The target was the CRISPR-associated exonuclease Cas4, from bacteria.

Target sequence: MDMKVTGTLMQSYTICKRQVWLMAHQIIPDQEHPFIEMGRIIDDNSYDRDKKKLHFENVVIDLVRSDKDNFLVGEVKKSSKAEKSAKMQLLFYLYRLKQSGIIAKGQLFFPEERKRINVELTETNEKEILNAINEITDIIDREKAPDFVKIPYCKNCGYREFCMS

Starting minibinder sequence: ESSMVKKLKKLLRSLLGKVDPEATEEKKGDFTYVTAEVPAAKKNKKGKQVKAKKILRAKFDKNNKILKITMKVKEQ

Folding the sequences together gives this model.
Amino acid sequence: MDMKVTGTLMQSYTICKRQVWLMAHQIIPDQEHPFIEMGRIIDDNSYDRDKKKLHFENVVIDLVRSDKDNFLVGEVKKSSKAEKSAKMQLLFYLYRLKQSGIIAKGQLFFPEERKRINVELTETNEKEILNAINEITDIIDREKAPDFVKIPYCKNCGYREFCMS
Amino acid sequence: ESSMVKKLKKLLRSLLGKVDPEATEEKKGDFTYVTAEVPAAKKNKKGKQVKAKKILRAKFDKNNKILKITMKVKEQ
């Protein structure tokens, strides 16, 4: 079990390796990050009706049982353009549940678009998650932060002013 | 120079490369705050490049462990 890697770091890994290093070293930006807040939980009235809260580090997620299935439901406040990073974060949580003996399915909800995307852990994306865990661990353990590389996400990044000055 | 100042200076060098940060230490109750600064530049509201400082401020507990670090860029 790798206790250094969190779902928030997994999300950041899909965006910017420098952001991963900064977050892992407890550096707090002046502004909100432009990524999913996975600590919010959507009460979806279509599910039958057993809920438990799961605590992953500093994130709280509902594990919901519906028709004998376990579900993790994540709300994405940004547009579905954040789908890939949100999916990686949710897959990471499904992976951790599996390692604890719980098989679950995931769903992303984009309330502004009224869109839902089903997410399931597969053999292929589990290998992708394990590789990402290893790479994140390597980044965290580096003596120096990864170099700044300007990308489109920088305009909305809480570290933007610090990196560009 | 305290170990806490050394830690924050090392972090600044790890983040920014070769810099010579100015640092100050302040104790408040059971916490110690270290502020480290380096010269920087930023654009003002009119889009003009002006002098600034990159500032890291670290909060340490009574066991000299980092609780959090804040960062900002401040126009001079």

All structures and binding outcomes here were predicted by computation, and none was measured in an assay.

## Variant 1: positions 66, 69 and 71

With I66->T, I69->L and M71->L, the binder was predicted to hold the target less firmly than the starting design. On binder strand 4, I69 had formed backbone hydrogen bonds with target Q26 and I28 and rested against I27, while M71 had packed against target I27, Y159 and F162. Binder I66, in a loop, had only grazed target Q26. The variant gave no reliable bound structure, and the loss could not be assigned to any one mutation.

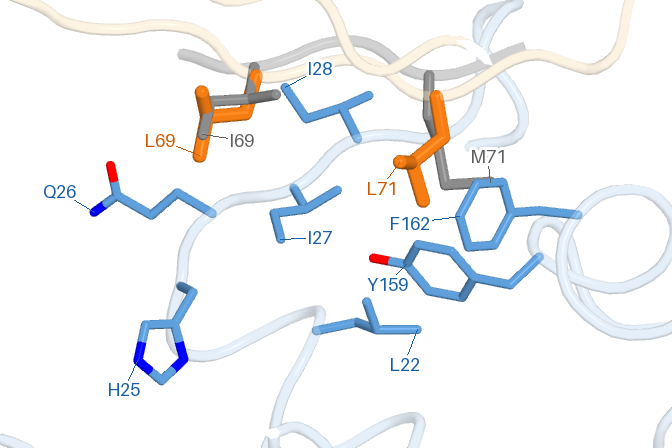
Binder M71->L and I69->L, with old side chains in gray, new ones in orange and target residues, including I27, Y159 and F162, in blue. Here and below, any dashes link polar atoms that lie close in one sampled model; some don't hold up in repeat predictions, and the text doesn't count them.

## Variant 2: positions 54 and 71

Bearing K54->G and M71->Y, the binder was predicted to bind far less strongly than the starting design. Binder K54, on strand 3, had lain against target F162 and S165 and hydrogen-bonded to their backbone. Glycine has no side chain to do either job, and a rigid tyrosine might crowd the space that M71 had occupied. Both explanations remained inferences, since the variant's placement was uncertain.

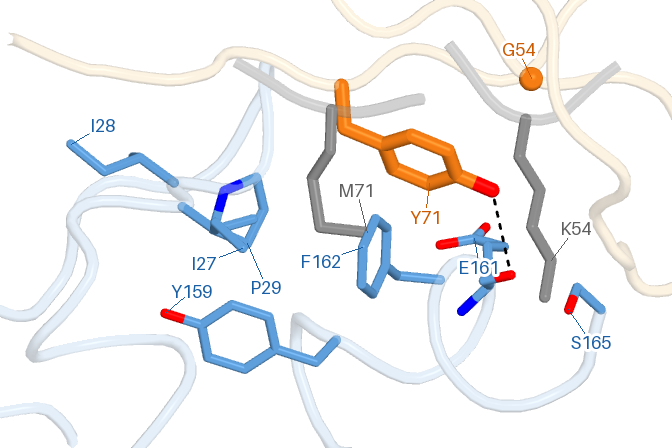
Binder M71->Y and K54->G, shown with target I27, Y159, F162 and S165.

## Variant 3: positions 15 and 54

With L15->I and K54->W in place, the binder appeared in the predictions to underperform the starting design. Binder L15, on helix 1, had sat against a hydrophobic patch formed by target W21, L22 and F162. Isoleucine kept that character in a different shape, whereas tryptophan replaced the flexible, charged lysine with a bulky ring system. No dependable complex emerged, and the two effects could not be separated.

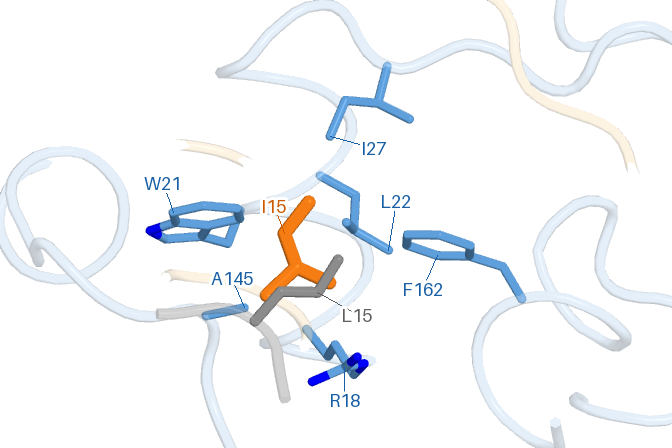
Binder L15->I, shown with target R18, W21, L22 and F162.

## Variant 4: positions 14 and 68

The binder bearing S14->Y and K68->F was computed to engage the target less tightly than the starting design. Binder S14, on helix 1, had touched target W21 and hydrogen-bonded to the backbone of E143 and A145. Binder K68, on strand 4, had leaned on target I28. An aromatic ring may have been too bulky at either site, but there was no trustworthy model of the new contacts.

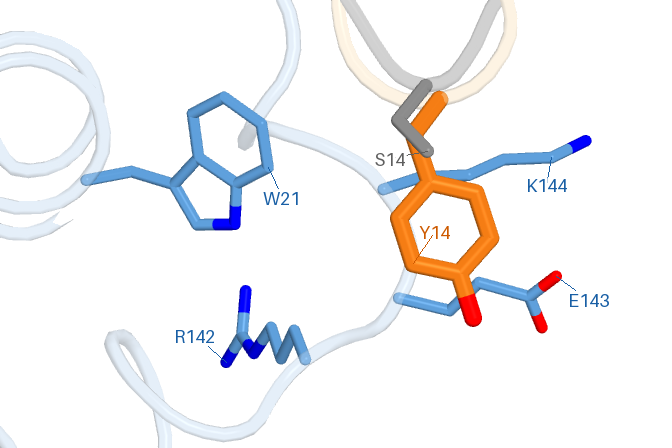
Binder S14->Y, laid onto the earlier design's pose, with target W21, E143 and K144.

## Variant 5: position 71

The mutation was M71->I, and the predicted hold was neither tighter nor looser than that of the starting design. Binder I71 met the same target residues as methionine, I27, Y159 and F162, and its backbone also hydrogen-bonded with target I28 and D30. Those bonds brought no evident gain. The patch seemed to accept either hydrophobic side chain, and the starting design was retained.

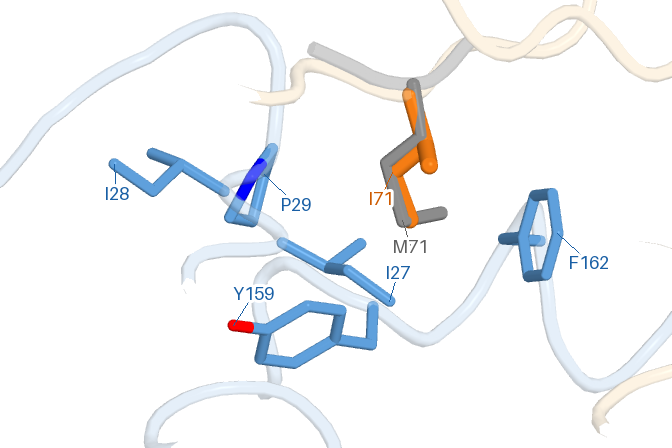
Binder M71->I, shown with target I27, I28, Y159 and F162.

## Variant 6: position 54

With K54->I, the binder was likely far poorer than the starting design, according to the prediction. It could not be placed on the target with confidence, but this single mutation isolated the importance of the binder's lysine. Isoleucine offers hydrocarbon for packing, yet lacks the reach and the amino group needed to bond to the backbone of target F162 and S165, which probably explained the loss.

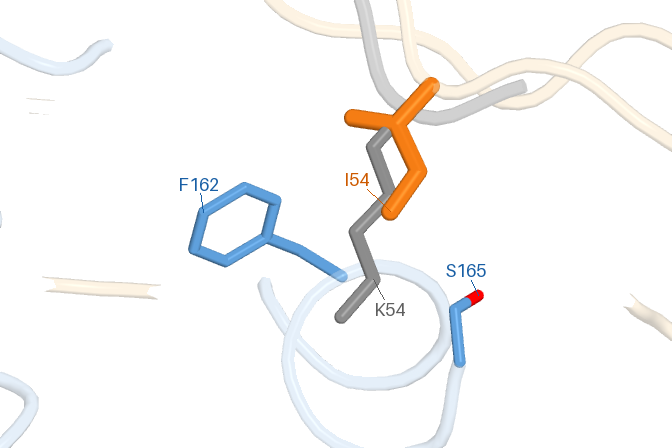
Binder K54->I, shown with target F162 and S165.

## Variant 7: position 41

With A41->I, the modelled binder held the target about as firmly as the starting design. This strand 2 residue only brushed target S165, whether alanine or isoleucine. Elsewhere, binder L15 gained a backbone hydrogen bond to target R18, and binder L11 lost contact with target H25. The extra bulk apparently had little to press against, and the starting design remained the best so far.

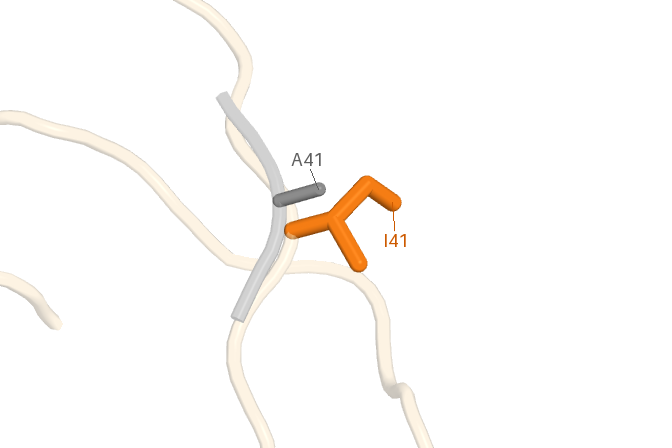
Binder A41->I, with no target residue near enough to be drawn.

## Variant 8: position 54

Bearing the K54->D substitution, the binder was predicted to bind far less strongly than the starting design, and its position on the target was unresolved. Aspartate is short and cannot donate hydrogen bonds as lysine does. Because neutral isoleucine had also fared badly, the missing lysine contacts with target F162 and S165 were a likelier common cause than the negative charge alone.

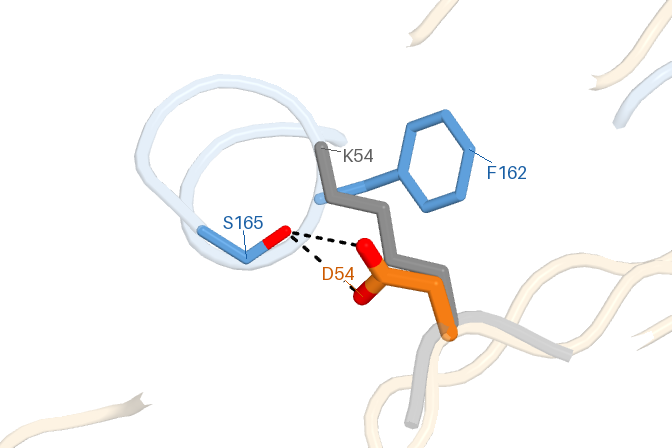
Binder K54->D, shown with target F162 and S165.

## Variant 9: positions 14 and 41

With S14->N and A41->I in place, the binder was predicted to outbind the starting design. Binder N14 kept the hydrogen bonds to the backbone of target E143 and A145, stayed against W21 and added packing against E143. Binder I41 still only skimmed target S165. Binder K10 gained a salt bridge with target E143 and binder I66 settled against target Q26, while binder L11 lost its packing with target W21 and I27.

Since A41->I alone had been neutral, asparagine was the likelier source of the gain, though a joint effect was possible. Its compact amide may suit this target loop by adding surface while preserving hydrogen bonding. Both mutations were carried forward.

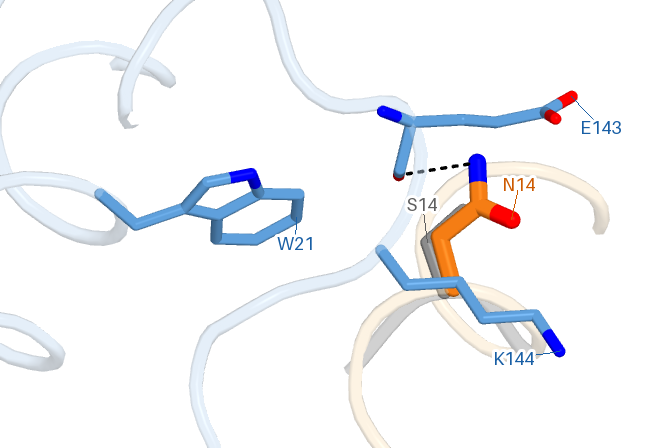
Binder S14->N, shown with target W21, E143 and K144.

## Variant 10: position 69

The binder bearing I69->K was computed to engage the target far more tightly than the best design so far. Binder K69 kept the packing against target I27 and the backbone pairing with I28, gave up the pairing with Q26, and formed a hydrogen bond to the backbone of H25. Lysine plausibly fitted because its hydrocarbon stem could cover a hydrophobic neighbour while its amino group reached a backbone carbonyl.

Other contacts shifted too. Binder L11 moved from target H25 to I27, and binder L15 and M71 gained backbone hydrogen bonds to target R18 and I28, respectively. Binder L56 came away from target F162, as did binder I66 from target Q26. The mutation was carried forward.

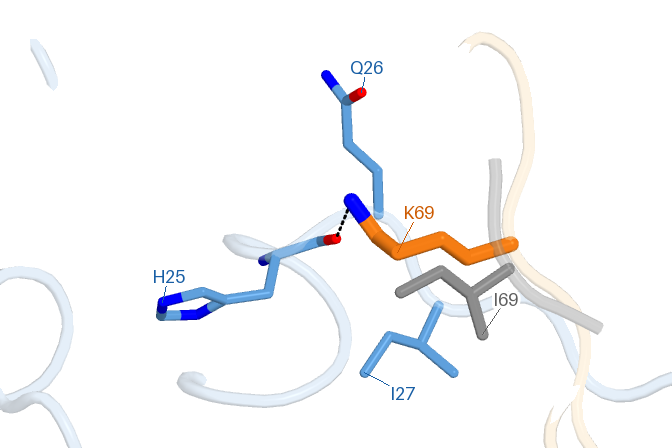
Binder I69->K, shown with target H25, Q26 and I27.

## Variant 11: positions 54 and 68

The mutations were K54->T and K68->V, and the predicted hold was far looser than that of the best design so far. Binder T54 lost the lysine's hydrogen bonds and packing and scarcely reached target S165. Binder V68 made only glancing contact with target I28, and binder K69 slipped off target I27. Both replacements were probably too short. The result fitted the earlier losses at position 54, although valine may have contributed.

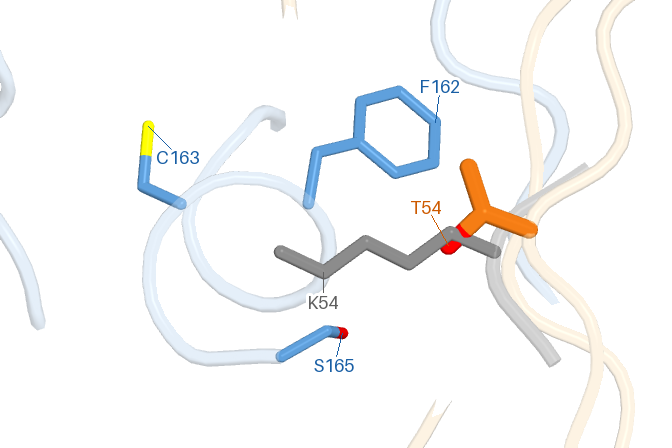
Binder K54->T, shown with target F162, C163 and S165.

## Variant 12: positions 54, 68 and 69

K54->F, K68->Y and K69->M together gave a binder predicted to be far poorer than the best design so far. No convincing bound arrangement was obtained. Phenylalanine and methionine lack the amino groups with which binder K54 and K69 had presumably bonded to the target backbone, while tyrosine put a ring where binder K68 had met target I28. The share of each mutation in the loss was unknown.

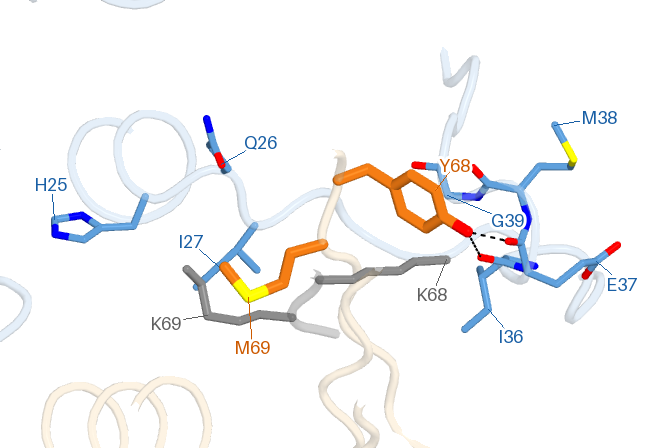
Binder K69->M and K68->Y, shown with target H25, Q26, I27 and M38.

## Variant 13: positions 10, 55 and 69

With K10->R, I55->V and K69->L, the modelled binder held the target less firmly than the best design so far. On helix 1, binder R10 kept the positive charge but lost the salt bridge with target E143. Binder L69 retained the contacts with target I27 and I28, but not the hydrogen bond to H25. On strand 3, binder V55 was as marginal to target F162 as isoleucine had been, and elsewhere binder T70 gained packing against target I28. Either lost polar contact could have explained the decline.

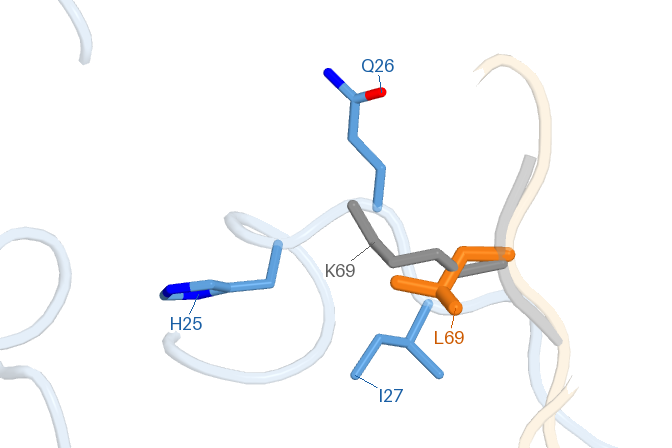
Binder K69->L, shown with target H25, Q26 and I27.

## Variant 14: positions 15, 48 and 71

Bearing L15->I, K48->N and M71->I, the binder was predicted to bind more strongly than the best design so far. Binder I15 kept the backbone hydrogen bond to target R18 and the packing against W21 and L22, but exchanged F162 for I27. Binder I71 reproduced the methionine's contacts, and binder residue 48, on strand 3, had no lasting contact before or after.

M71->I had been neutral in the starting design, so repacking at position 15 was a plausible cause, but no variant isolated it. The result also suggested that K54->W had been the main liability in variant 3. All three mutations were carried forward.

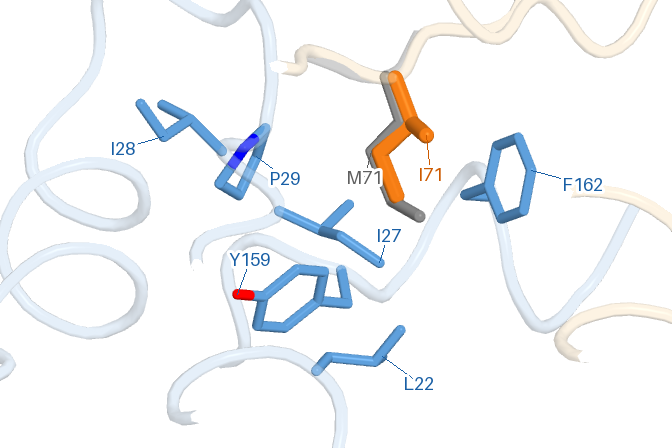
Binder M71->I, shown with target L22, I27, Y159 and F162.

## Variant 15: positions 16 and 68

With L16->M and K68->L in place, the binder appeared to match the best design so far in predicted binding. Binder M16, on helix 1, lay against target F162 as leucine had. Binder L68 contacted target M38 instead of I28, and binder K69 lost its packing with target I27. These hydrophobic rearrangements seemed to balance out, and neither mutation was kept.

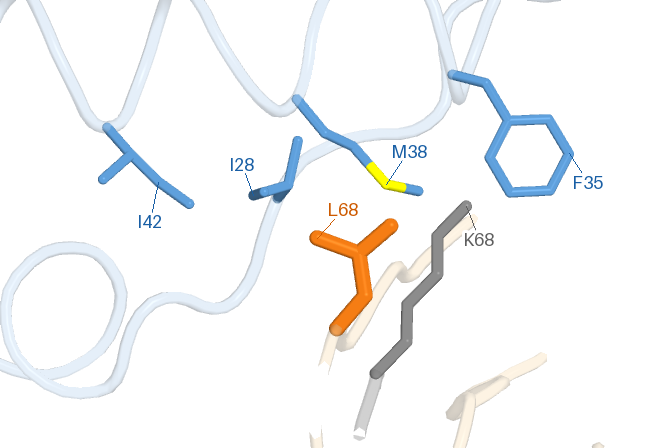
Binder K68->L, shown with target I28, F35, M38 and I42.

## Variant 16: position 3

S3->L left the binder likely on par with the best design so far, according to the prediction. Neither serine nor leucine at this early position on helix 1 made persistent contact with the target, which probably explained the indifference. Binder A40 picked up packing against target S165 without apparent benefit. The mutation was not kept.

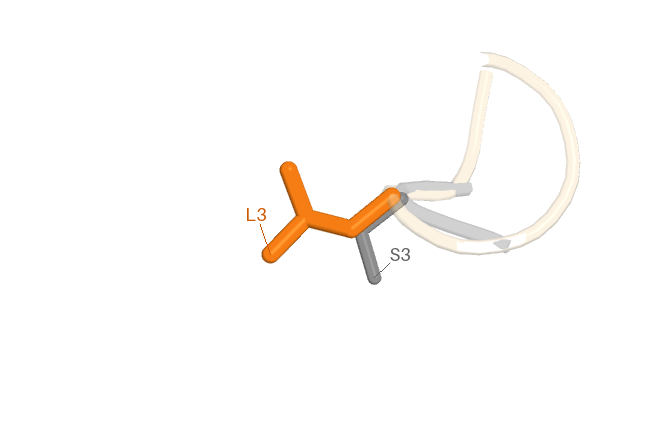
Binder S3->L, with no target residue near enough to be drawn.

## Variant 17: position 70

The mutation was T70->K, and the computed hold was about as tight as that of the best design so far. On strand 4, binder T70 had only brushed target I28 and D30, whereas lysine rested against I28. Binder L12 and A40 gained packing with target F162 and S165, respectively, but binder I71 lost its backbone hydrogen bond with target D30. The gains and the loss may have cancelled, and threonine was retained.

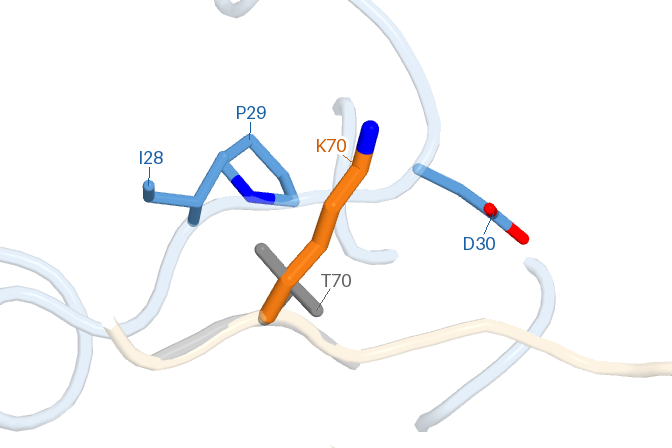
Binder T70->K, shown with target I28, P29 and D30.

## The best design overall

Variant 14 ranked highest, with predicted binding far better than that of the starting design. It carried S14->N, L15->I, A41->I, K48->N, I69->K and M71->I.

Final sequence: ESSMVKKLKKLLRNILGKVDPEATEEKKGDFTYVTAEVPAIKKNKKGNQVKAKKILRAKFDKNNKILKKTIKVKEQ

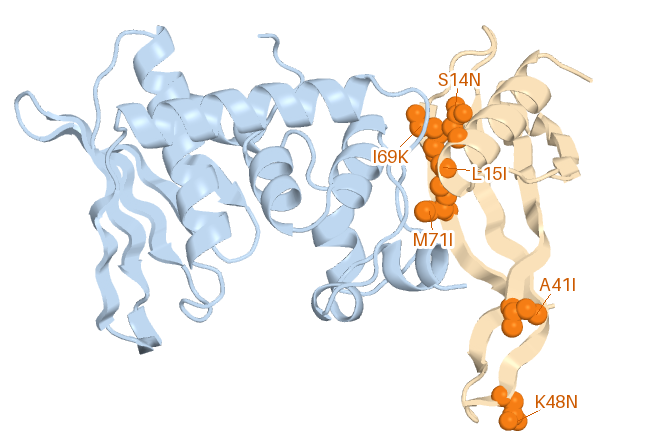
The whole final complex, with the target in pale blue, the binder in pale orange and the side chains that differ from the start as orange spheres.

## What the predictions favored

The predictions favored a binder that hydrogen-bonded to the target's exposed backbone while covering the hydrophobic residues beside it. The clearest preferences were for lysine at binder position 54, reaching target F162 and S165, and at position 69, reaching target H25 alongside I27. Compact, polar asparagine suited binder position 14, against the target loop from E143 to A145.

Aliphatic side chains at binder positions 15, 16, 71 and 73 covered target W21, L22, I27, Y159 and F162, with methionine and isoleucine about equal at 71. The backbone of binder strand 4 paired with target I28 and D30. Binder K10, K42 and K72 formed salt bridges with target E143, E161 and D30, respectively, although none was tested alone.

The predictions argued most strongly against replacing binder K54, since every variant that did so fell behind. Variants with leucine or methionine at binder position 69, or aromatic rings at 14, 68 or 71, also ranked lower, though always alongside other mutations. Added bulk at the peripheral binder positions 3, 41 and 70 brought no predicted gain by itself.